User: The target is bacterial hypoxanthine phosphoribosyltransferase: MSSMREDVKEVLFSEDQLREKIREIGEQISRDYKDKDLLLVGILKGSVPFMADLLKEITIPCIMDFMAVSSYGNSSKTSGVVRILKDLDFEIENKHVLIVEDIIDSGITLSYLTDYLRGRGAESIEIAALLNKPEGRKVEISAKYIGFGVPDEFLVGYGLDYAEKYRNLPYIGILKEEVYK

The starting nanobody, numbered sequentially along its chain, is: DVQLVESGGGLVQAGGSLRLSCAASGFTISDYYMYWGRQAPGKGREWVSGIFPITGLKAYASSVKGRFTISRDNAKNTLYLQMNNLKPEDTALYYCVKGAPGVYAYSFDDDAYVYWGQGTQVTVSS

Predicted complex (target, then binder):
């Protein structure tokens, strides 16, 4: 049995680097959303570590929830079909929604969710993304809060997975090609 | 009855431009994800560009990004594709697609819930 670390080519962001960046983002969010009804919406499953750590760095009243979407069609060669598997527990009319996501790659899922939540009456919709991978972008969409820019590589750890593996790594790293080919 | 009628195709030299139109009837285009697909001779169907119903956010395949622009006129219930700097590899039958209700789709893998027109031919000469 190989260890997960043996499958990682290079560590991009250590646990400490992630912690410090998330603290900075949480401080910014706390200032920007002062006196607003803030709802954090994490996108299952990859956003869980980021959401958990970010939530603790937000010093104003807020509520949190999660959504889960399917990757219908399962093909990276065409646009995927997005379907909601878990919706929000709360009415969002007049709430300020901050979508919390681990990585923006194509932007298709976030575009779908933004469109959906706007139709549900959100007062504002913004995105906090730990990672930004602009080379994969298919949609003109941007995050208000971005942790790190990343290269066009296969990333794992801190919620990011390959076949549901590696989510529990406390850092973010590049997966070796021989693991996913 | 849902109908999608594409027009604006034709023969054009490489580097040229065309504007495709898709007149929709039987539904309101601003209620649905709308997109353009194309099929080149001997190839499978390819997603080209889509527009989200409420936000109007636009998505593009990497092969056309920067050259093609999707848009819509909700008052005329019409979808458009402005195609600039055309290349011979853009030669294909182009058709507009009404996405499935309640499901946003970019793929042709689930034909049961999507509608498309007859298409309009675009031929780009070198």
């Amino acid at each position: 049995m190989s260890s997960m670390r043996e499958d990682v080519k290079e560590v991009l962001f250590s646990e400490d680097q992630l912690r410090e960046k998330i603290r900075e983002i949480g401080e910014q969010i706390s200032r920007d959303y002062k006196d607003k009804d803030l709802l954090l919406v994490g996108i299952l499953k990859g956003s869980v570590p980021f959401m958990a750590d970010l939530l603790k760095e937000i010093t104003i009243p807020c509520i949190m929830d999660f959504m889960a979407v399917s990757s219908y069609g399962n093909s990276s060669k065409t646009s995927g079909v997005v379907r909601i598997l878990k919706d929000l527990d709360f009415e969002i009319e007049n709430k300020h929604v901050l979508i919390v996501e681990d990585i923006i790659d194509s932007g298709i899922t976030l575009s779908y969710l933004t469109d959906y939540l706007r139709g549900r009456g959100a007062e504002s919709i913004e995105i906090a993304a730990l990672l930004n991978k602009p080379e994969g972008r298919k949609v003109e969409i941007s995050a208000k809060y971005i942790g790190f820019g990343v290269p066009d590589e296969f990333l794992v750890g801190y919620g990011l997975d390959y076949a549901e593996k590696y989510r529990n790594l406390p850092y973010i790293g590049i997966l070796k090609e021989e693991v996913y080919k | 009855d849902v109908q999608l009628v594409e027009s604006g195709g034709g023969l054009v030299q490489a580097g040229g431009s065309l504007r495709l139109s898709c007149a929709a009837s039987g539904f309101t285009i601003s209620d649905y994800y709308m997109y353009w697909g194309r099929q080149a001779p001997g190839k499978g169907r390819e997603w080209v560009s889509g527009i989200f119903p409420i936000t109007g956010l636009k998505a593009y395949a990497s092969s056309v990004k920067g050259r093609f622009t999707i848009s819509r006129d909700n008052a005329k219930n019409t979808l458009y594709l402005q195609m600039n700097n055309l290349k011979p590899e853009d030669t294909a039958l182009y058709y507009c697609v009404k996405g499935a209700p309640g499901v946003y789709a970019y793929s042709f893998d689930d034909d049961a819930y999507v509608y498309w027109g007859q298409g309009t031919q675009v031929t780009v000469s070198s």

Expert: All structures and binding effects here are computed, not measured.

User: Do P53->K, I54->T and Y106->W make a better or a worse binder?

Expert: A far better one by prediction, and the new running best. In CDR3, W106 reaches target T78, V81 and K138, and both it and binder S107 gain backbone hydrogen bonds to target G80. In CDR2, K53 only grazes target D115, while T54 keeps the backbone bond to it. The added backbone pairing may help, but no substitution is isolated.

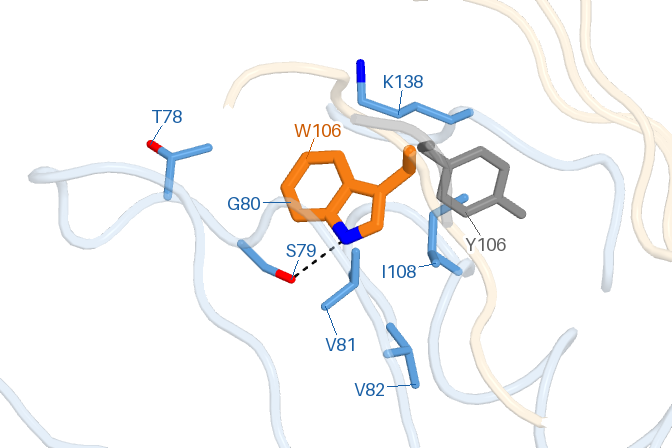
Y106->W near target G80, V81, I108 and K138, with the old side chain gray, the new orange and target residues blue. Dashes in these pictures mark polar contacts in a single prediction; the description keeps to bonds found in a majority of the models.

User: Where does K53->P with W106->F stand relative to the running best?

Expert: Far behind in predicted binding, with no reliable placement on the target. Phenylalanine may cover too little of tryptophan's surface, though the restored proline could also matter.

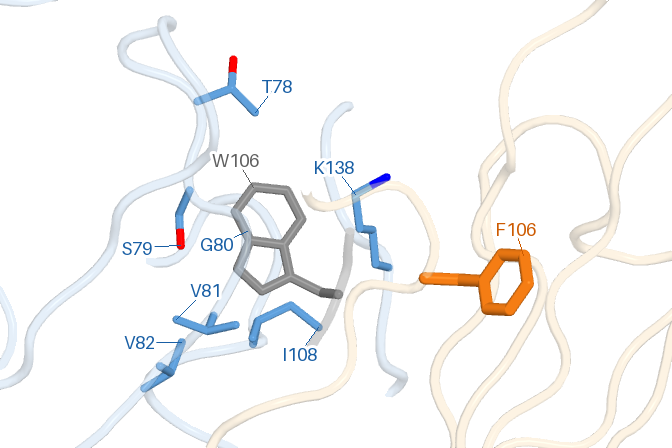
W106->F, overlaid on the earlier pose, near target G80, V81 and I108.

User: Consider F52->H. Does it raise, lower or preserve binding?

Expert: It sharply lowers predicted binding. In CDR2, F52 rests against target helix residues S111, Y112 and D115. The variant has no trustworthy pose; a smaller, more polar ring probably suits this patch poorly.

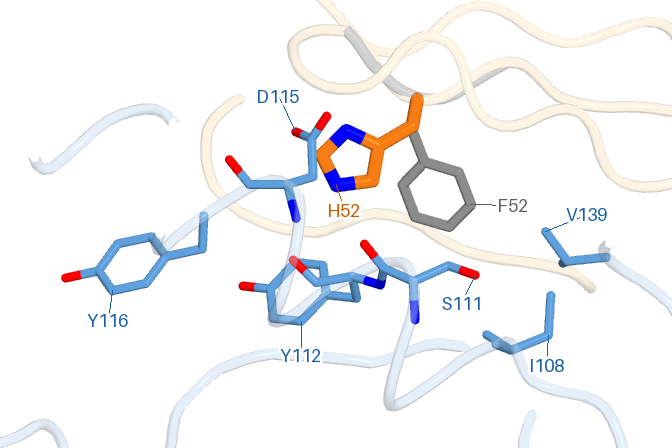
F52->H, overlaid on the earlier pose, near target S111, Y112 and D115.

User: Is binding diminished with Y33->R, L57->Y and Y113->K?

Expert: Yes, greatly, in the prediction. The original residues touch target Y112, S111 and R83, respectively. Lysine near that arginine could be repelled, but the variant's placement is uncertain and the effects are inseparable.

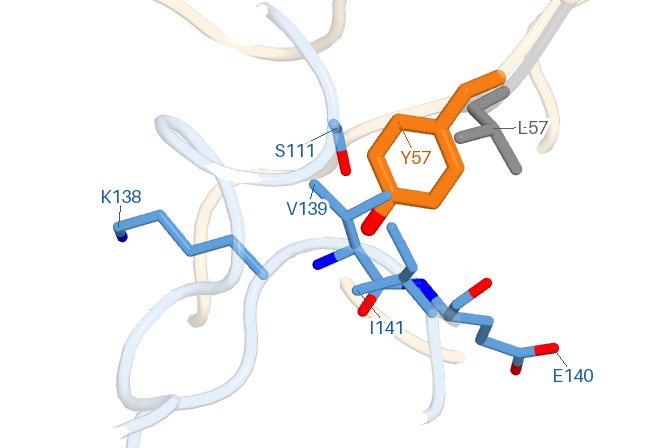
L57->Y, overlaid on the earlier pose, near target S111 and V139.

User: Is complex formation favored or disfavored by T55->Q?

Expert: Strongly disfavored, as modelled. In CDR2, T55 nestles against target T114, D115 and R118, hydrogen bonding to D115 through both side chain and backbone. Glutamine keeps the backbone bond, but its side chain bonds to T114 and R118 instead. This suggests that a short hydroxyl meeting the carboxylate is worth more than new bonds from a flexible amide.

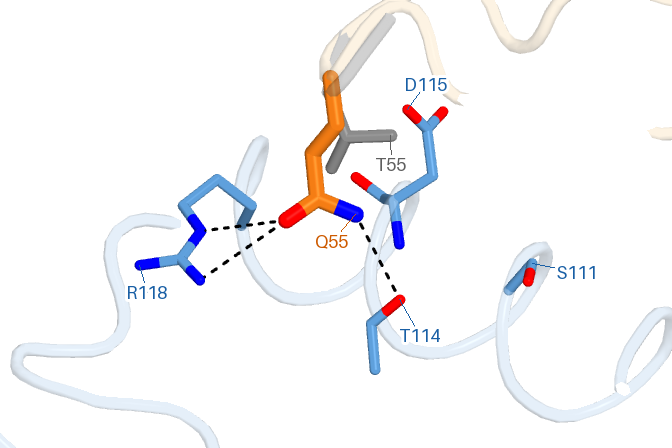
T55->Q near target T114, D115 and R118.

User: Do Y104->L and W106->L make the binder stick better?

Expert: No, predicted binding is worse. Both leucines keep their backbone bonds, to target V82 and G80, but binder S107 loses its bond to G80. Framework Y60 and K65 also lose theirs to target K138 and R137. The smaller side chains may let the nanobody sit differently.

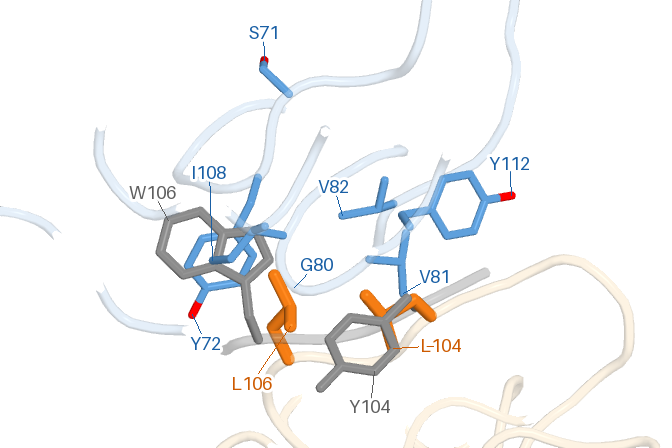
Y104->L and W106->L near target G80, V82, I108 and Y112.

User: Do Y33->L, F52->N and W106->Y give a better or a worse binder?

Expert: A far worse one by prediction, without a dependable pose. Binder Y33 and F52 both lie against target Y112, so removing their rings plausibly hurts, though position 106 may contribute.

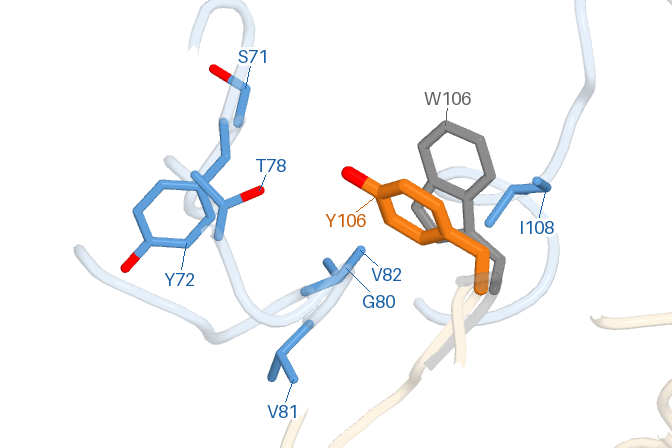
W106->Y near target G80, V81 and I108.

User: Where does the K58->R, V103->L and D109->V variant stand against the running best?

Expert: Far behind in computed binding. Binder R58 still skims target V139 and E140, L103 still meets target V81 and R83, and V109 gains contact with V81. These contacts don't explain the drop.

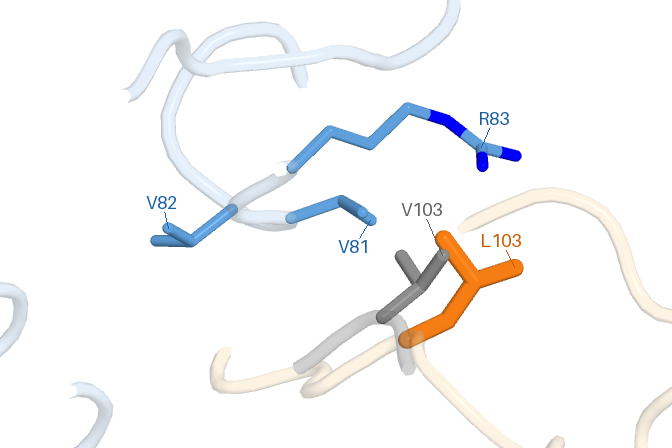
V103->L near target V81, V82 and R83.

User: Consider Y33->H with W106->Q. Do they raise, lower or preserve binding?

Expert: They raise predicted binding, and both carry forward. In CDR1, H33 only brushes target Y112, where tyrosine sat more firmly. Binder Q106 keeps the backbone bond to target G80 and contact with I108, trading T78, V81 and K138 for V82. A large ring is apparently dispensable here, though the contacts don't explain the gain.

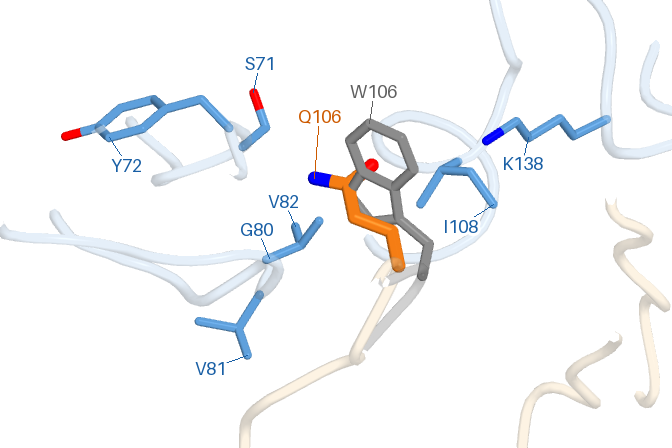
W106->Q near target G80, V82 and I108.

User: Is binding diminished with Y104->M, D109->T and Y113->H?

Expert: Yes, predicted binding falls steeply, and no clear pose emerges. Binder Y104 lies against target I108 and Y112, while binder Y113 meets target V81 and R83. Losing those tyrosines seems likelier to matter than losing D109, which has no consistent contact.

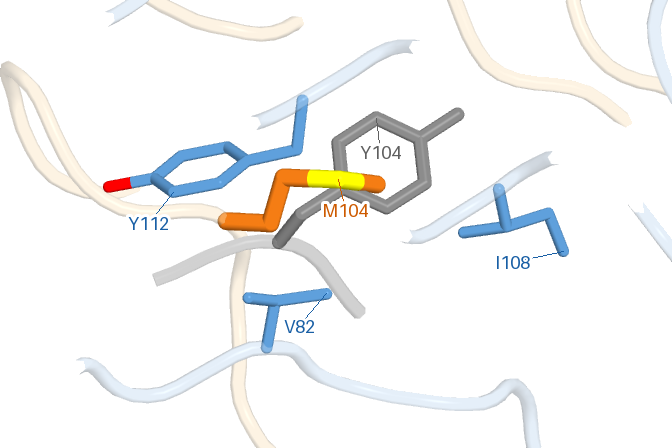
Y104->M near target V82, I108 and Y112.

User: Is complex formation favored or disfavored by Y113->V alone?

Expert: Strongly disfavored in the prediction. This CDR3 tyrosine leans on target V81 and hydrogen bonds to R83. Valine maintains neither contact, probably because it is too short and lacks a hydroxyl.

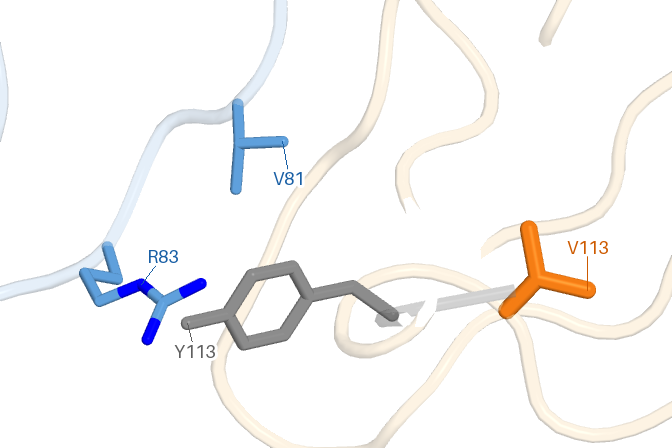
Y113->V near target V81 and R83.

User: Does Y104->F make the binder stick better?

Expert: Yes, predicted binding improves, making this the running best. Phenylalanine keeps the backbone bond to target V82 and the packing against I108 and Y112, while binder Q106 gains a bond to the backbone of target S79. The ring seems to do the work, with the hydroxyl perhaps unwelcome on this largely nonpolar patch.

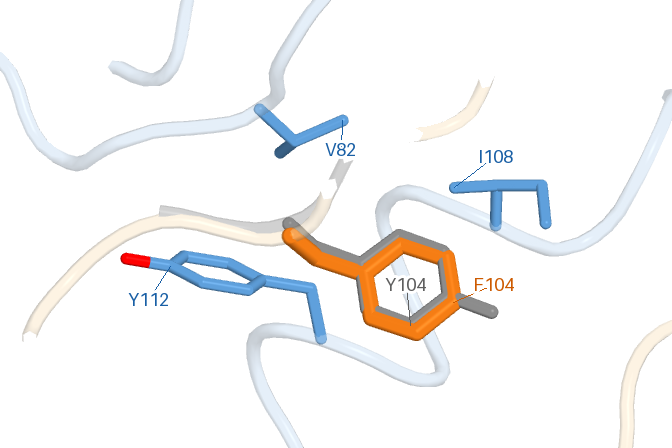
Y104->F near target V82, I108 and Y112.

User: Do F52->L and Q106->R make a better or a worse binder?

Expert: A far worse one, as computed, with no reliable pose. The variant removes the ring against the target helix and the glutamine that bonds to target S79; either loss could be responsible.

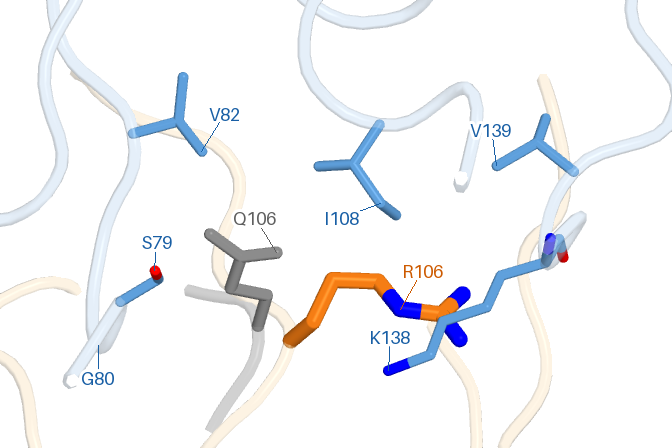
Q106->R, overlaid on the earlier pose, near target S79, G80 and K138.

User: Where does the K53->P, K58->T and Q106->G variant stand against the running best?

Expert: Behind it in predicted binding. Proline sits closer against target D115, and binder position 58 stays peripheral. Glycine keeps the backbone bond to target G80 but loses S79, and binder S107 loses its bond to G80. Weaker anchoring of CDR3 may outweigh the added packing.

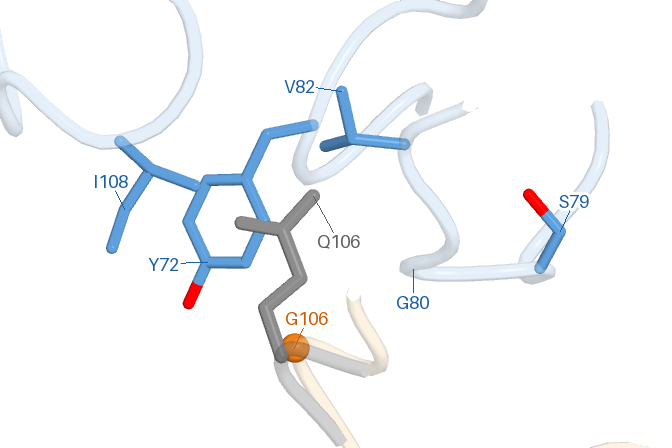
Q106->G near target S79, G80 and I108.

User: Consider F52->M. Does it raise, lower or preserve binding?

Expert: It greatly lowers predicted binding and leaves the placement uncertain. Methionine is hydrophobic too, so target S111, Y112 and D115 appear to need phenylalanine's flat, rigid shape as well.

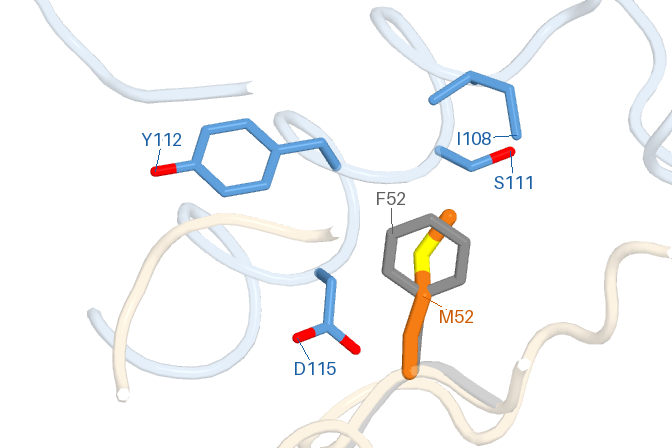
F52->M, overlaid on the earlier pose, near target S111, Y112 and D115.

User: Is binding diminished with F52->L, F104->Y and Y113->R?

Expert: Yes, severely, by prediction, and the pose is unresolved. The variant removes the ring at 52, restores the less favored hydroxyl at 104 and replaces the tyrosine on target V81 with a charged side chain. Each could contribute.

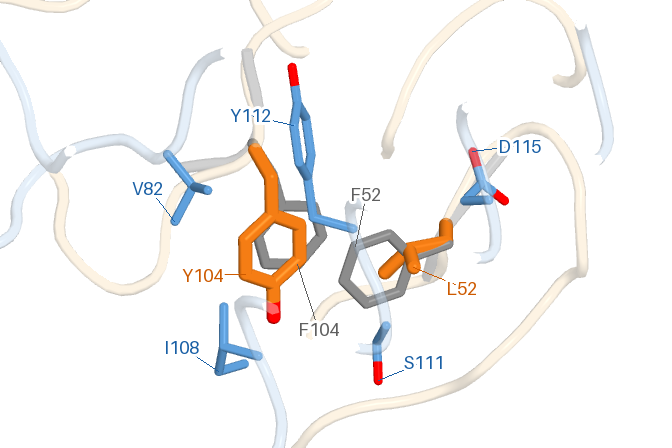
F104->Y and F52->L, overlaid on the earlier pose, near target I108, Y112 and D115.

User: Is complex formation favored or disfavored by G56->L with Y113->D?

Expert: Strongly disfavored, as modelled, with no dependable placement. Binder G56 just reaches target D115, so leucine might crowd the helix, while aspartate is probably a poor partner for target V81.

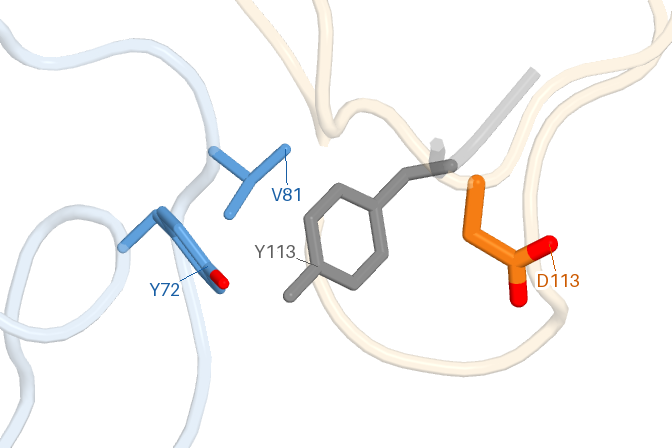
Y113->D, overlaid on the earlier pose, near target Y72 and V81.

User: Which design is best overall?

Expert: The one carrying Y33->H, P53->K, I54->T, Y104->F and Y106->Q. It has a confidently modelled interface and is predicted to bind far better than the start: DVQLVESGGGLVQAGGSLRLSCAASGFTISDYHMYWGRQAPGKGREWVSGIFKTTGLKAYASSVKGRFTISRDNAKNTLYLQMNNLKPEDTALYYCVKGAPGVFAQSFDDDAYVYWGQGTQVTVSS

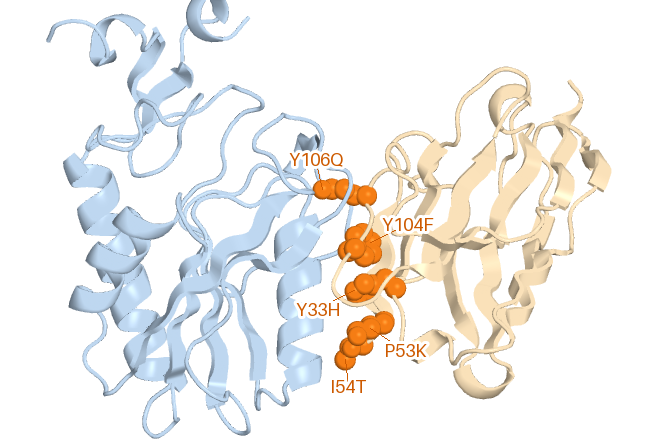
The final complex, with the target pale blue, the binder pale orange and side chains that differ from the start as orange spheres.

User: What does this target want from a binder?

Expert: Against the target helix, the predictions favor phenylalanine at binder position 52 and a short hydroxyl at 55 to meet target D115. In CDR3, they favor phenylalanine at 104 against target I108 and Y112, and tyrosine at 113 reaching target V81. Glutamine suits 106, though its gain comes together with binder H33.

Backbone bonds appear worth preserving: binder 104 to target V82, binder 106 and 107 to target G80, and framework Y60 to target K138. The predictions argue against histidine or methionine at 52, glutamine at 55 and valine at 113, and against assuming that added contacts mean better binding.